Client: What chemical problem does this site pose for a binder?

Consultant: The target, a CBM-cenC domain-containing protein from unclassified Verrucomicrobiota, presents strands with exposed aromatic rings and backbone groups, bordered by charges of both signs. A binder has to cover the greasy surface while finding partners for the polar groups it takes away from water. All structures and binding effects here are computed estimates, untested by experiment.

Client: Here is the target sequence: MVAGATAGDSAAKPKVLKAFGPNDTTISKATVLTEDKTWMVDCKKAQTIRLFEVKEPSVEDCMVIYRTKLKTEGVEGQAYLEMWCRFPGKGEYFSRGLDNTVTGSNDWASYETPFFLKKGERPDLIKLNLVIKGTGKVWVKDVELLKGALPGKE

And here is the starting design, a 92-residue minibinder: DDEIEEFIEDLIDRMQRIMIKKGLRDPQFAIDPDKESGRARITARGPDGPGNKSLTLDLDFEFDPNASREDIIERKKEVLEKFLEELKKALQ

Computed backbone of the complex, before any changes:
Amino acid sequence: MVAGATAGDSAAKPKVLKAFGPNDTTISKATVLTEDKTWMVDCKKAQTIRLFEVKEPSVEDCMVIYRTKLKTEGVEGQAYLEMWCRFPGKGEYFSRGLDNTVTGSNDWASYETPFFLKKGERPDLIKLNLVIKGTGKVWVKDVELLKGALPGKE
Amino acid sequence: DDEIEEFIEDLIDRMQRIMIKKGLRDPQFAIDPDKESGRARITARGPDGPGNKSLTLDLDFEFDPNASREDIIERKKEVLEKFLEELKKALQ
Repeated sequence: MVAGATAGDSAAKPKVLKAFGPNDTTISKATVLTEDKTWMVDCKKAQTIRLFEVKEPSVEDCMVIYRTKLKTEGVEGQAYLEMWCRFPGKGEYFSRGLDNTVTGSNDWASYETPFFLKKGERPDLIKLNLVIKGTGKVWVKDVELLKGALPGKE
Repeated sequence: DDEIEEFIEDLIDRMQRIMIKKGLRDPQFAIDPDKESGRARITARGPDGPGNKSLTLDLDFEFDPNASREDIIERKKEVLEKFLEELKKALQ
């Protein structure tokens, strides 16, 4: 079965559009690549960490899913994922994973946030960010952008 | 201007938390500030949960970069009250 498969009754599994690993350089300079091949941020004040961008993803009329694994230590406040989709001539929209925030100290777990693209909505850039509203240490690995079907009708 | 960004970010955070409490998962937002005119627009949208009802709310408001701290707090309250009214109508 595909890694990262969702639970439930999906007719098709999400497909990986782009995956970022330890040989990729994050946009933000606030990360440090650890010996364990993960990125770490030792956050001293609230900030948004720009991890990666995907140019011309060639998607529309679908769900895109930003997924990553996070480990945390001593987070005071919240950490969560944020995805921006830029639409030529129409501006930028974002989604934030506020349904599944991280605080305190937690071992590796998978987190994600979706963005629903309607017919005619073709982003030319997707931004994959980590938001830390507070302080603490956050480790990141296995950053992915996936494509899936829009939720079915009931 | 960092101050308008912080104002808008606080509004978005509060709006999203309200939507989540109402069962509207994964809302999507656009921000369209116009510093020259002193206006901003926030568009909030998202597919509903199991109802598949599509929701779009546009909030258009003035922002005075020279406003006092008290006026900024009052403006924020006014925008949030308008958002709540529009959200209630959309959920009826």

How do they fit together?

Consultant: The binder's first helix lies across target F94, R96 and L98. Its first strand makes backbone hydrogen bonds with target F94 and F116, and its second strand reaches target E121. This design is our baseline until a better mutant replaces it.

Client: What happens with D26R and S54G in the binder's loops?

Consultant: D26 rests against target P114 and F116, near the like charge of target D99, while S54 hydrogen-bonds to target K118. Predicted binding is weaker, so the baseline stays. Binder R26 keeps target P114 but loses F116, and G54 has no lasting contact. Binder T43, P47 and T56 pick up target Y93, P151 and K118, respectively, apparently too little to repay what is lost.

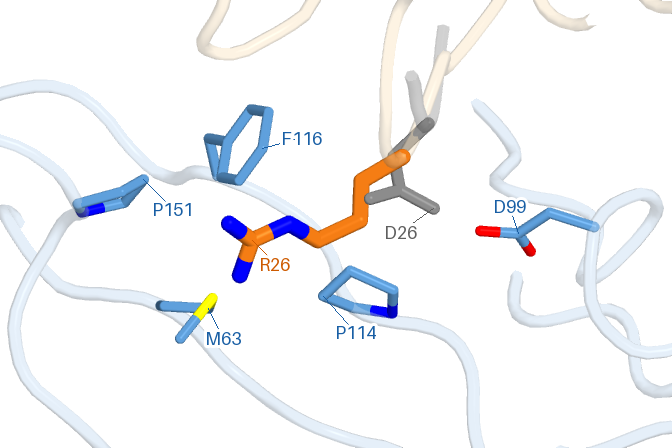
Binder D26R near target D99, P114 and F116, with the old side chain gray, the new one orange and target residues blue. These views use one predicted model apiece and draw its polar contacts as dashes; the description keeps to bonds found in a majority of the models.

Client: How about D1Q with R45V?

Consultant: Binder D1 has no regular partner, while R45, on the second strand, forms a salt bridge with target E121 near the positive target K118. The result is a large predicted loss, with no reliable placement of the binder. Valine cannot replace that salt bridge, which is the likelier cause, though the substitutions are not separated.

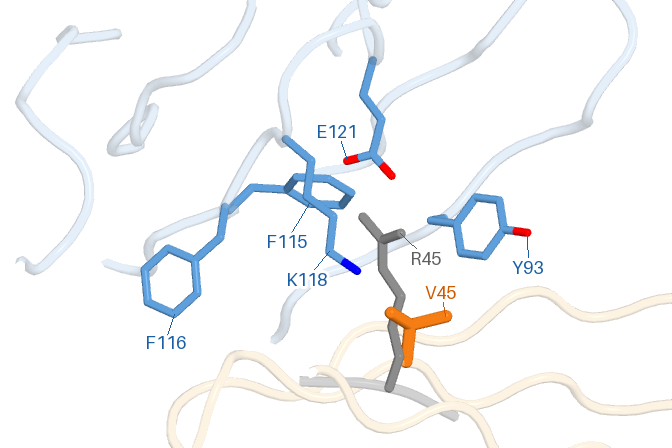
Binder R45V with target Y93, F116, K118 and E121.

Client: And I12V together with Q28R?

Consultant: Binder I12 leans from the helix onto target F94. Q28, on the first strand, lies against target F115 and F116 and hydrogen-bonds to the latter's backbone. Computed binding goes down sharply, and the bound arrangement becomes uncertain. Valine may leave a gap beside the ring, or arginine may fit poorly where the amide sits.

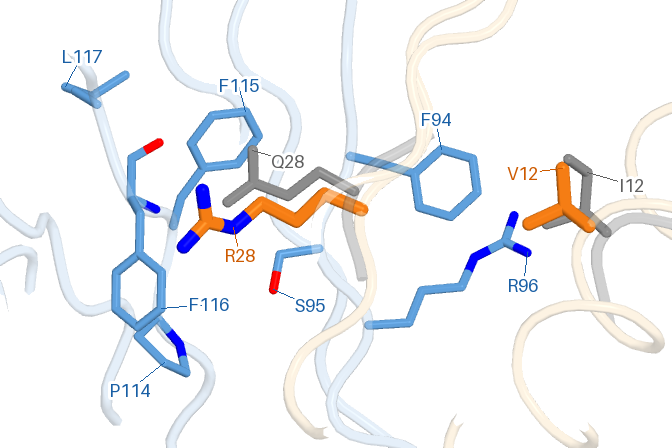
Binder Q28R and I12V with target F94, F115 and F116.

Client: What do R17A and F29H do?

Consultant: Binder R17, on the helix, hydrogen-bonds to target Q78. F29, on the first strand, pairs its backbone with that of target F94 and also packs against it. The modelled interaction gets much weaker, leaving no trustworthy pose to inspect. A smaller, more polar ring may cover the target phenylalanine poorly, but the lost arginine could contribute.

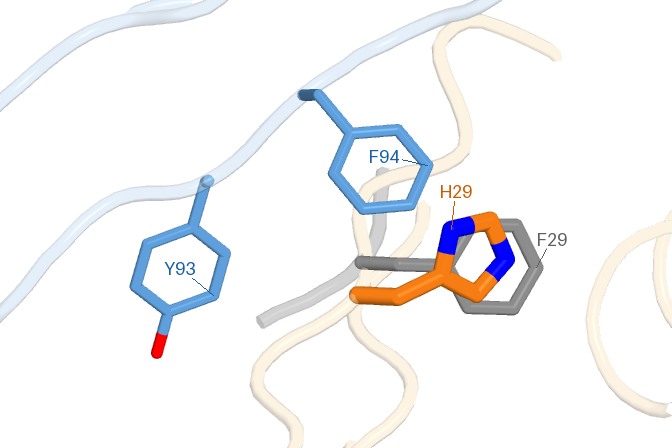
Binder F29H laid onto the baseline pose beside target Y93 and F94.

Client: Suppose we combine E9Q and F29I?

Consultant: Binder E9, on the helix, has a salt bridge to target R96, and F29 has its contact with target F94. This mutant is far inferior by the score and finds no convincing docked position. The salt bridge is no longer possible, and branched isoleucine, although hydrophobic, may be a poor stand-in for a flat ring.

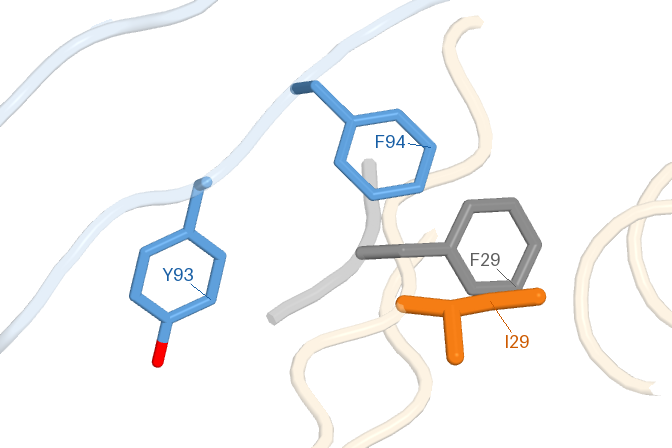
Binder F29I superimposed on the baseline pose, with target Y93 and F94.

Client: What about R17H and F29D?

Consultant: These again replace the binder's partners for target Q78 and F94. Predicted binding is much weaker, and the geometry is unresolved. One plausible cost is putting aspartate's charge against an aromatic surface, where it would shed water with little compensation.

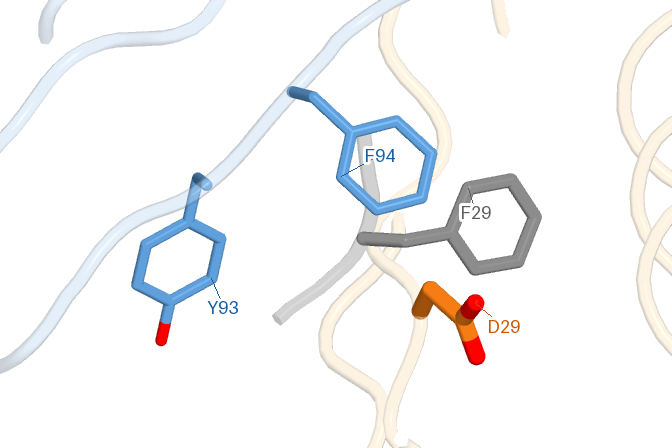
Binder F29D placed on the baseline pose next to target Y93 and F94.

Client: How does the loop respond to R25E and P27E?

Consultant: Binder R25 has no persistent target contact, and P27 only grazes target F94 and S95. Computed binding goes down steeply, with no dependable pose. The old contacts do not explain that. Added acids might repel target D99, or losing proline might loosen the loop leading into the first strand.

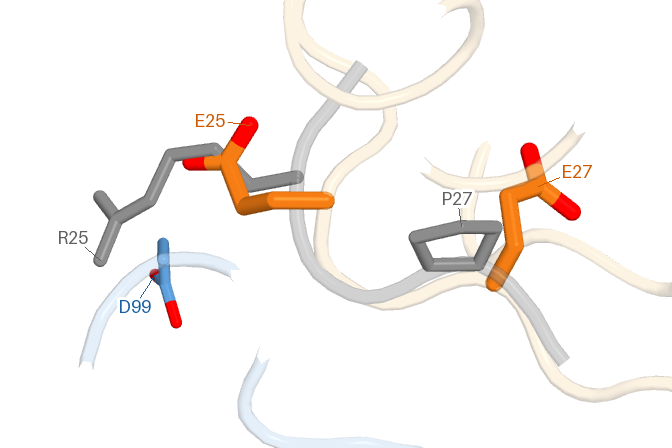
Binder P27E and R25E with target D99.

Client: And F29M paired with P50I?

Consultant: Binder F29 sits on target F94, whereas the loop residue P50 makes no stable contact. There is a large predicted loss, and the binder cannot be placed with confidence. Flexible methionine may lack the shape this spot needs, although removing the proline could also disturb the binder.

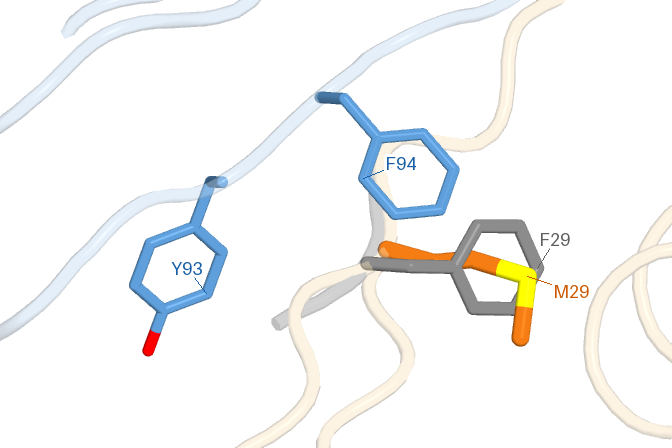
Binder F29M overlaid on the baseline pose near target Y93 and F94.

Client: What comes of Q16M and R25I?

Consultant: Binder Q16, on the helix, hydrogen-bonds to the backbone of target R96 and touches target L98, while R25 has no fixed partner. The modelled interaction gets far weaker, with no clear binding mode, so the starting design remains the baseline. Methionine cannot reproduce the amide's hydrogen bond, which may matter, but the loop substitution could share the blame.

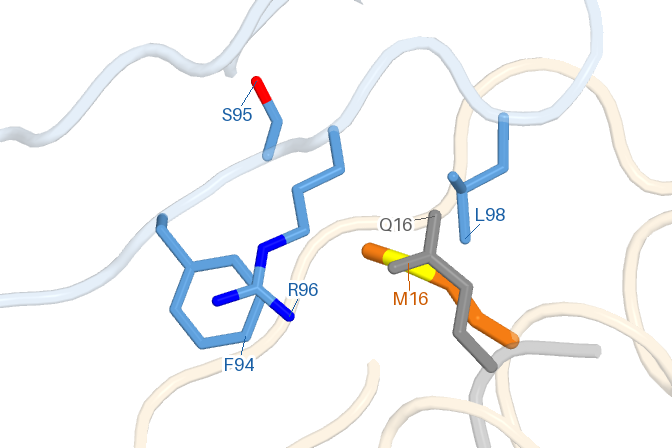
Binder Q16M among target F94, S95, R96 and L98.

Client: What about D13N with A44V?

Consultant: Binder D13, on the helix, just brushes target L98, and A44, on the second strand, has no sustained target contact. This brings a large predicted gain, and the mutant becomes the baseline. N13 hydrogen-bonds to target Y80 and R96 and packs against target L98, while binder R25 gains a salt bridge with target D99.

Asparagine can donate as well as accept hydrogen bonds and is easier to bury beside leucine than aspartate, which probably helps. V44 still does not engage the target, but it could stabilize its strand, so the credit belongs to the pair.

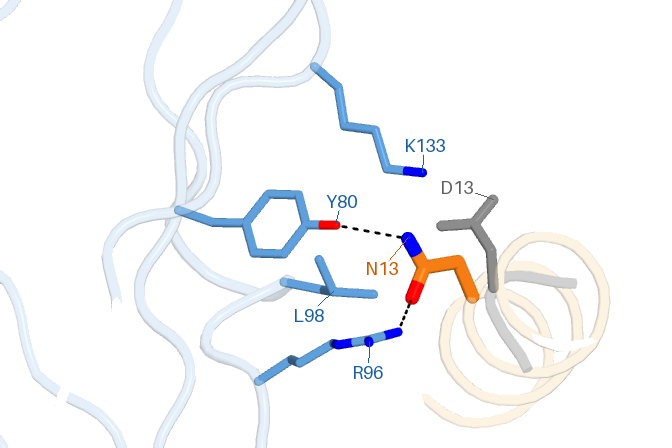
Binder D13N with target Y80, R96, L98 and K133.

Client: From that baseline, what do E9S and R17L do?

Consultant: Binder E9 bridges to target R96 but also lies near the negative target E82. R17 hydrogen-bonds to target Q78 and now touches target L98. Computed binding goes up, and both substitutions join the baseline. S9 hydrogen-bonds to target R96 through its backbone and side chain, and binder N13 now packs against that arginine too. L17 has no steady partner. A small neutral residue at position 9 may relieve repulsion while still holding the arginine, and leucine may favor the helix.

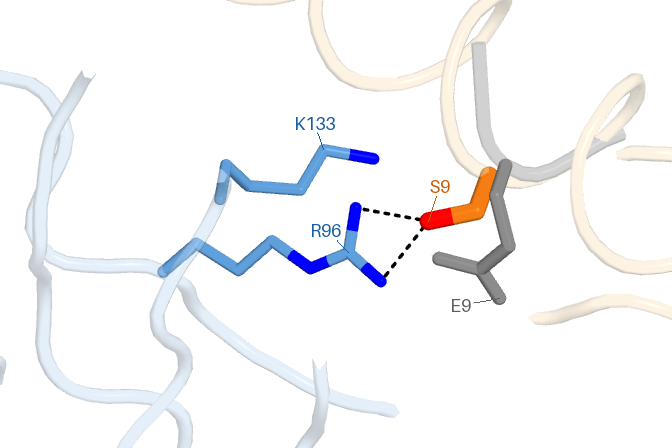
Binder E9S beside target R96 and K133.

Client: How do D26N and D48N fare?

Consultant: Binder D26 still lies on target P114 and F116 near target D99, and the loop residue D48 has no consistent contact. The mutant is inferior by the score and is set aside. N26 keeps the packing without the like-charge pairing, and binder D10 gains a salt bridge to target K133, but binder N13 stops packing against target R96. These mixed changes do not clearly explain the result.

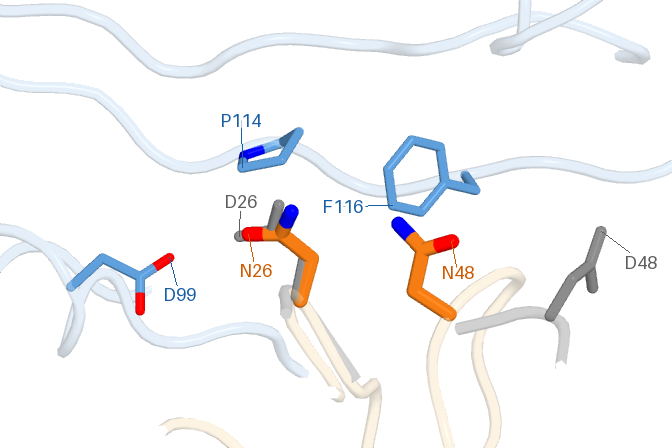
Binder D26N and D48N with target D99, P114 and F116.

Client: And S9D combined with F29W?

Consultant: Binder S9 hydrogen-bonds to target R96, and F29 covers target F94. Predicted binding is weaker, so neither substitution is kept. W29 preserves both the backbone pairing and the packing, suggesting that a large aromatic ring can fit. D9 forms salt bridges with target R96 and K133 but sits near target E82, and binder N13 loses its packing on target R96. Renewed repulsion or the bulkier ring may outweigh the new salt bridges.

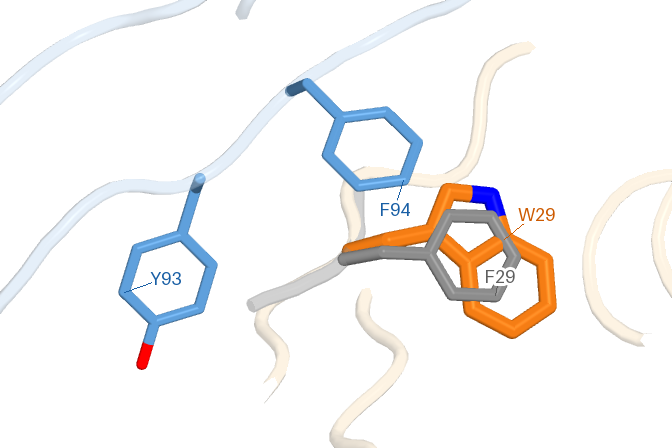
Binder F29W next to target Y93 and F94.

Client: What if D26N comes with L84I?

Consultant: Binder D26 has the same contacts with target P114 and F116, and L84, on the second helix, does not engage the target. Computed binding is essentially unchanged, and the baseline stays. N26 retains its packing, I84 gains no contact, and binder N13 again loses its packing on target R96, so that contact alone seems not to be decisive. Neutralizing position 26 shows no evident benefit, and the earlier loss with D26N may owe more to D48N.

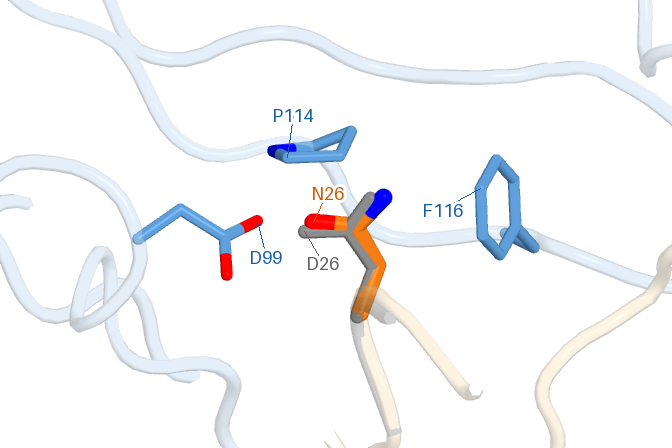
Binder D26N near target D99, P114 and F116.

Client: What happens with Q16L and I20L?

Consultant: Binder Q16 bonds to the backbone of target R96 and touches target L98, while I20, a helical turn along, rests on target L98 and D99. The modelled interaction gets much weaker, and the mutant is dropped. L16 packs against target R96 and L98 without the hydrogen bond, and L20 keeps the old partners. Binder L17 also reaches target L98, and binder D48 bridges to target K118. As with methionine at position 16, the likely lesson is that a greasy side chain cannot replace a bond to the target backbone, although neither mutant isolates this.

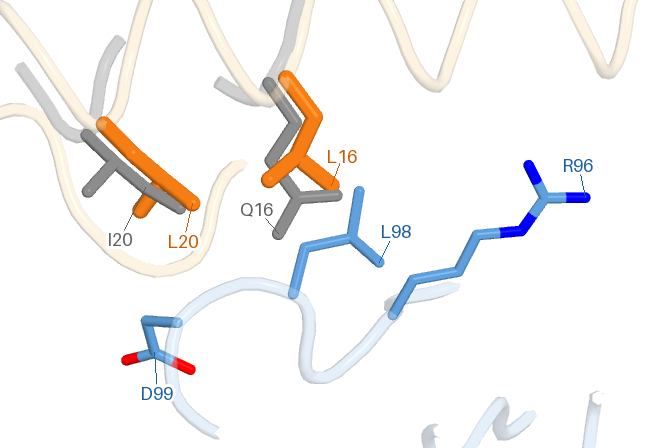
Binder Q16L and I20L with target R96, L98 and D99.

Client: Which design comes out best overall?

Consultant: The one carrying E9S, D13N, R17L and A44V. Its predicted binding is far stronger than the starting design's, and its interface is modelled with confidence. Its sequence is: DDEIEEFISDLINRMQLIMIKKGLRDPQFAIDPDKESGRARITVRGPDGPGNKSLTLDLDFEFDPNASREDIIERKKEVLEKFLEELKKALQ

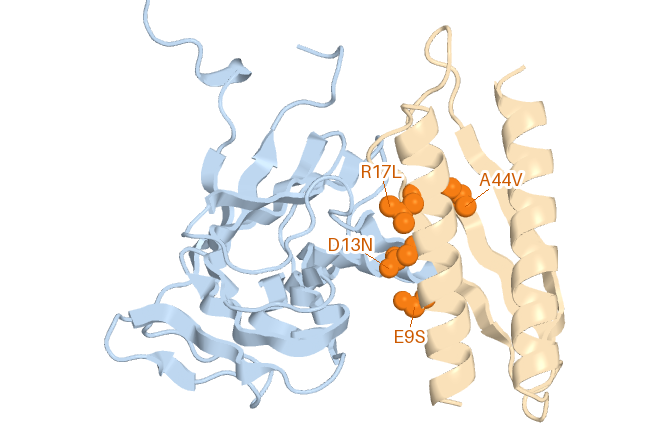
The whole final complex, with the target pale blue, the binder pale orange and side chains that differ from the start as orange spheres.

Client: So what does this target want from a binder?

Consultant: The predictions favor a hydrophobic center on target F94, made by binder I12, F29 and I31, with phenylalanine at 29 on a strand paired to the target backbone. Along the helix, they favor neutral hydrogen-bonding side chains around target R96: a small serine at 9, asparagine at 13, which also reaches target Y80, and glutamine at 16 for the backbone. Binder I20 covers target L98 beside them.

Around this center, the best model has binder Q28 against target F115 and F116, binder D26 on target P114 and F116, and binder A30 and T43 on target Y93. Binder R25 and R45 pair with target D99 and E121, respectively.

Because the substitutions come in pairs, the warnings are inferences. The predictions disfavor nonaromatic or polar replacements for binder F29, hydrophobic residues at 16, and removing the arginines at 25 or 45. They also lean against an acid at 9 beside target E82, even when it offers a salt bridge.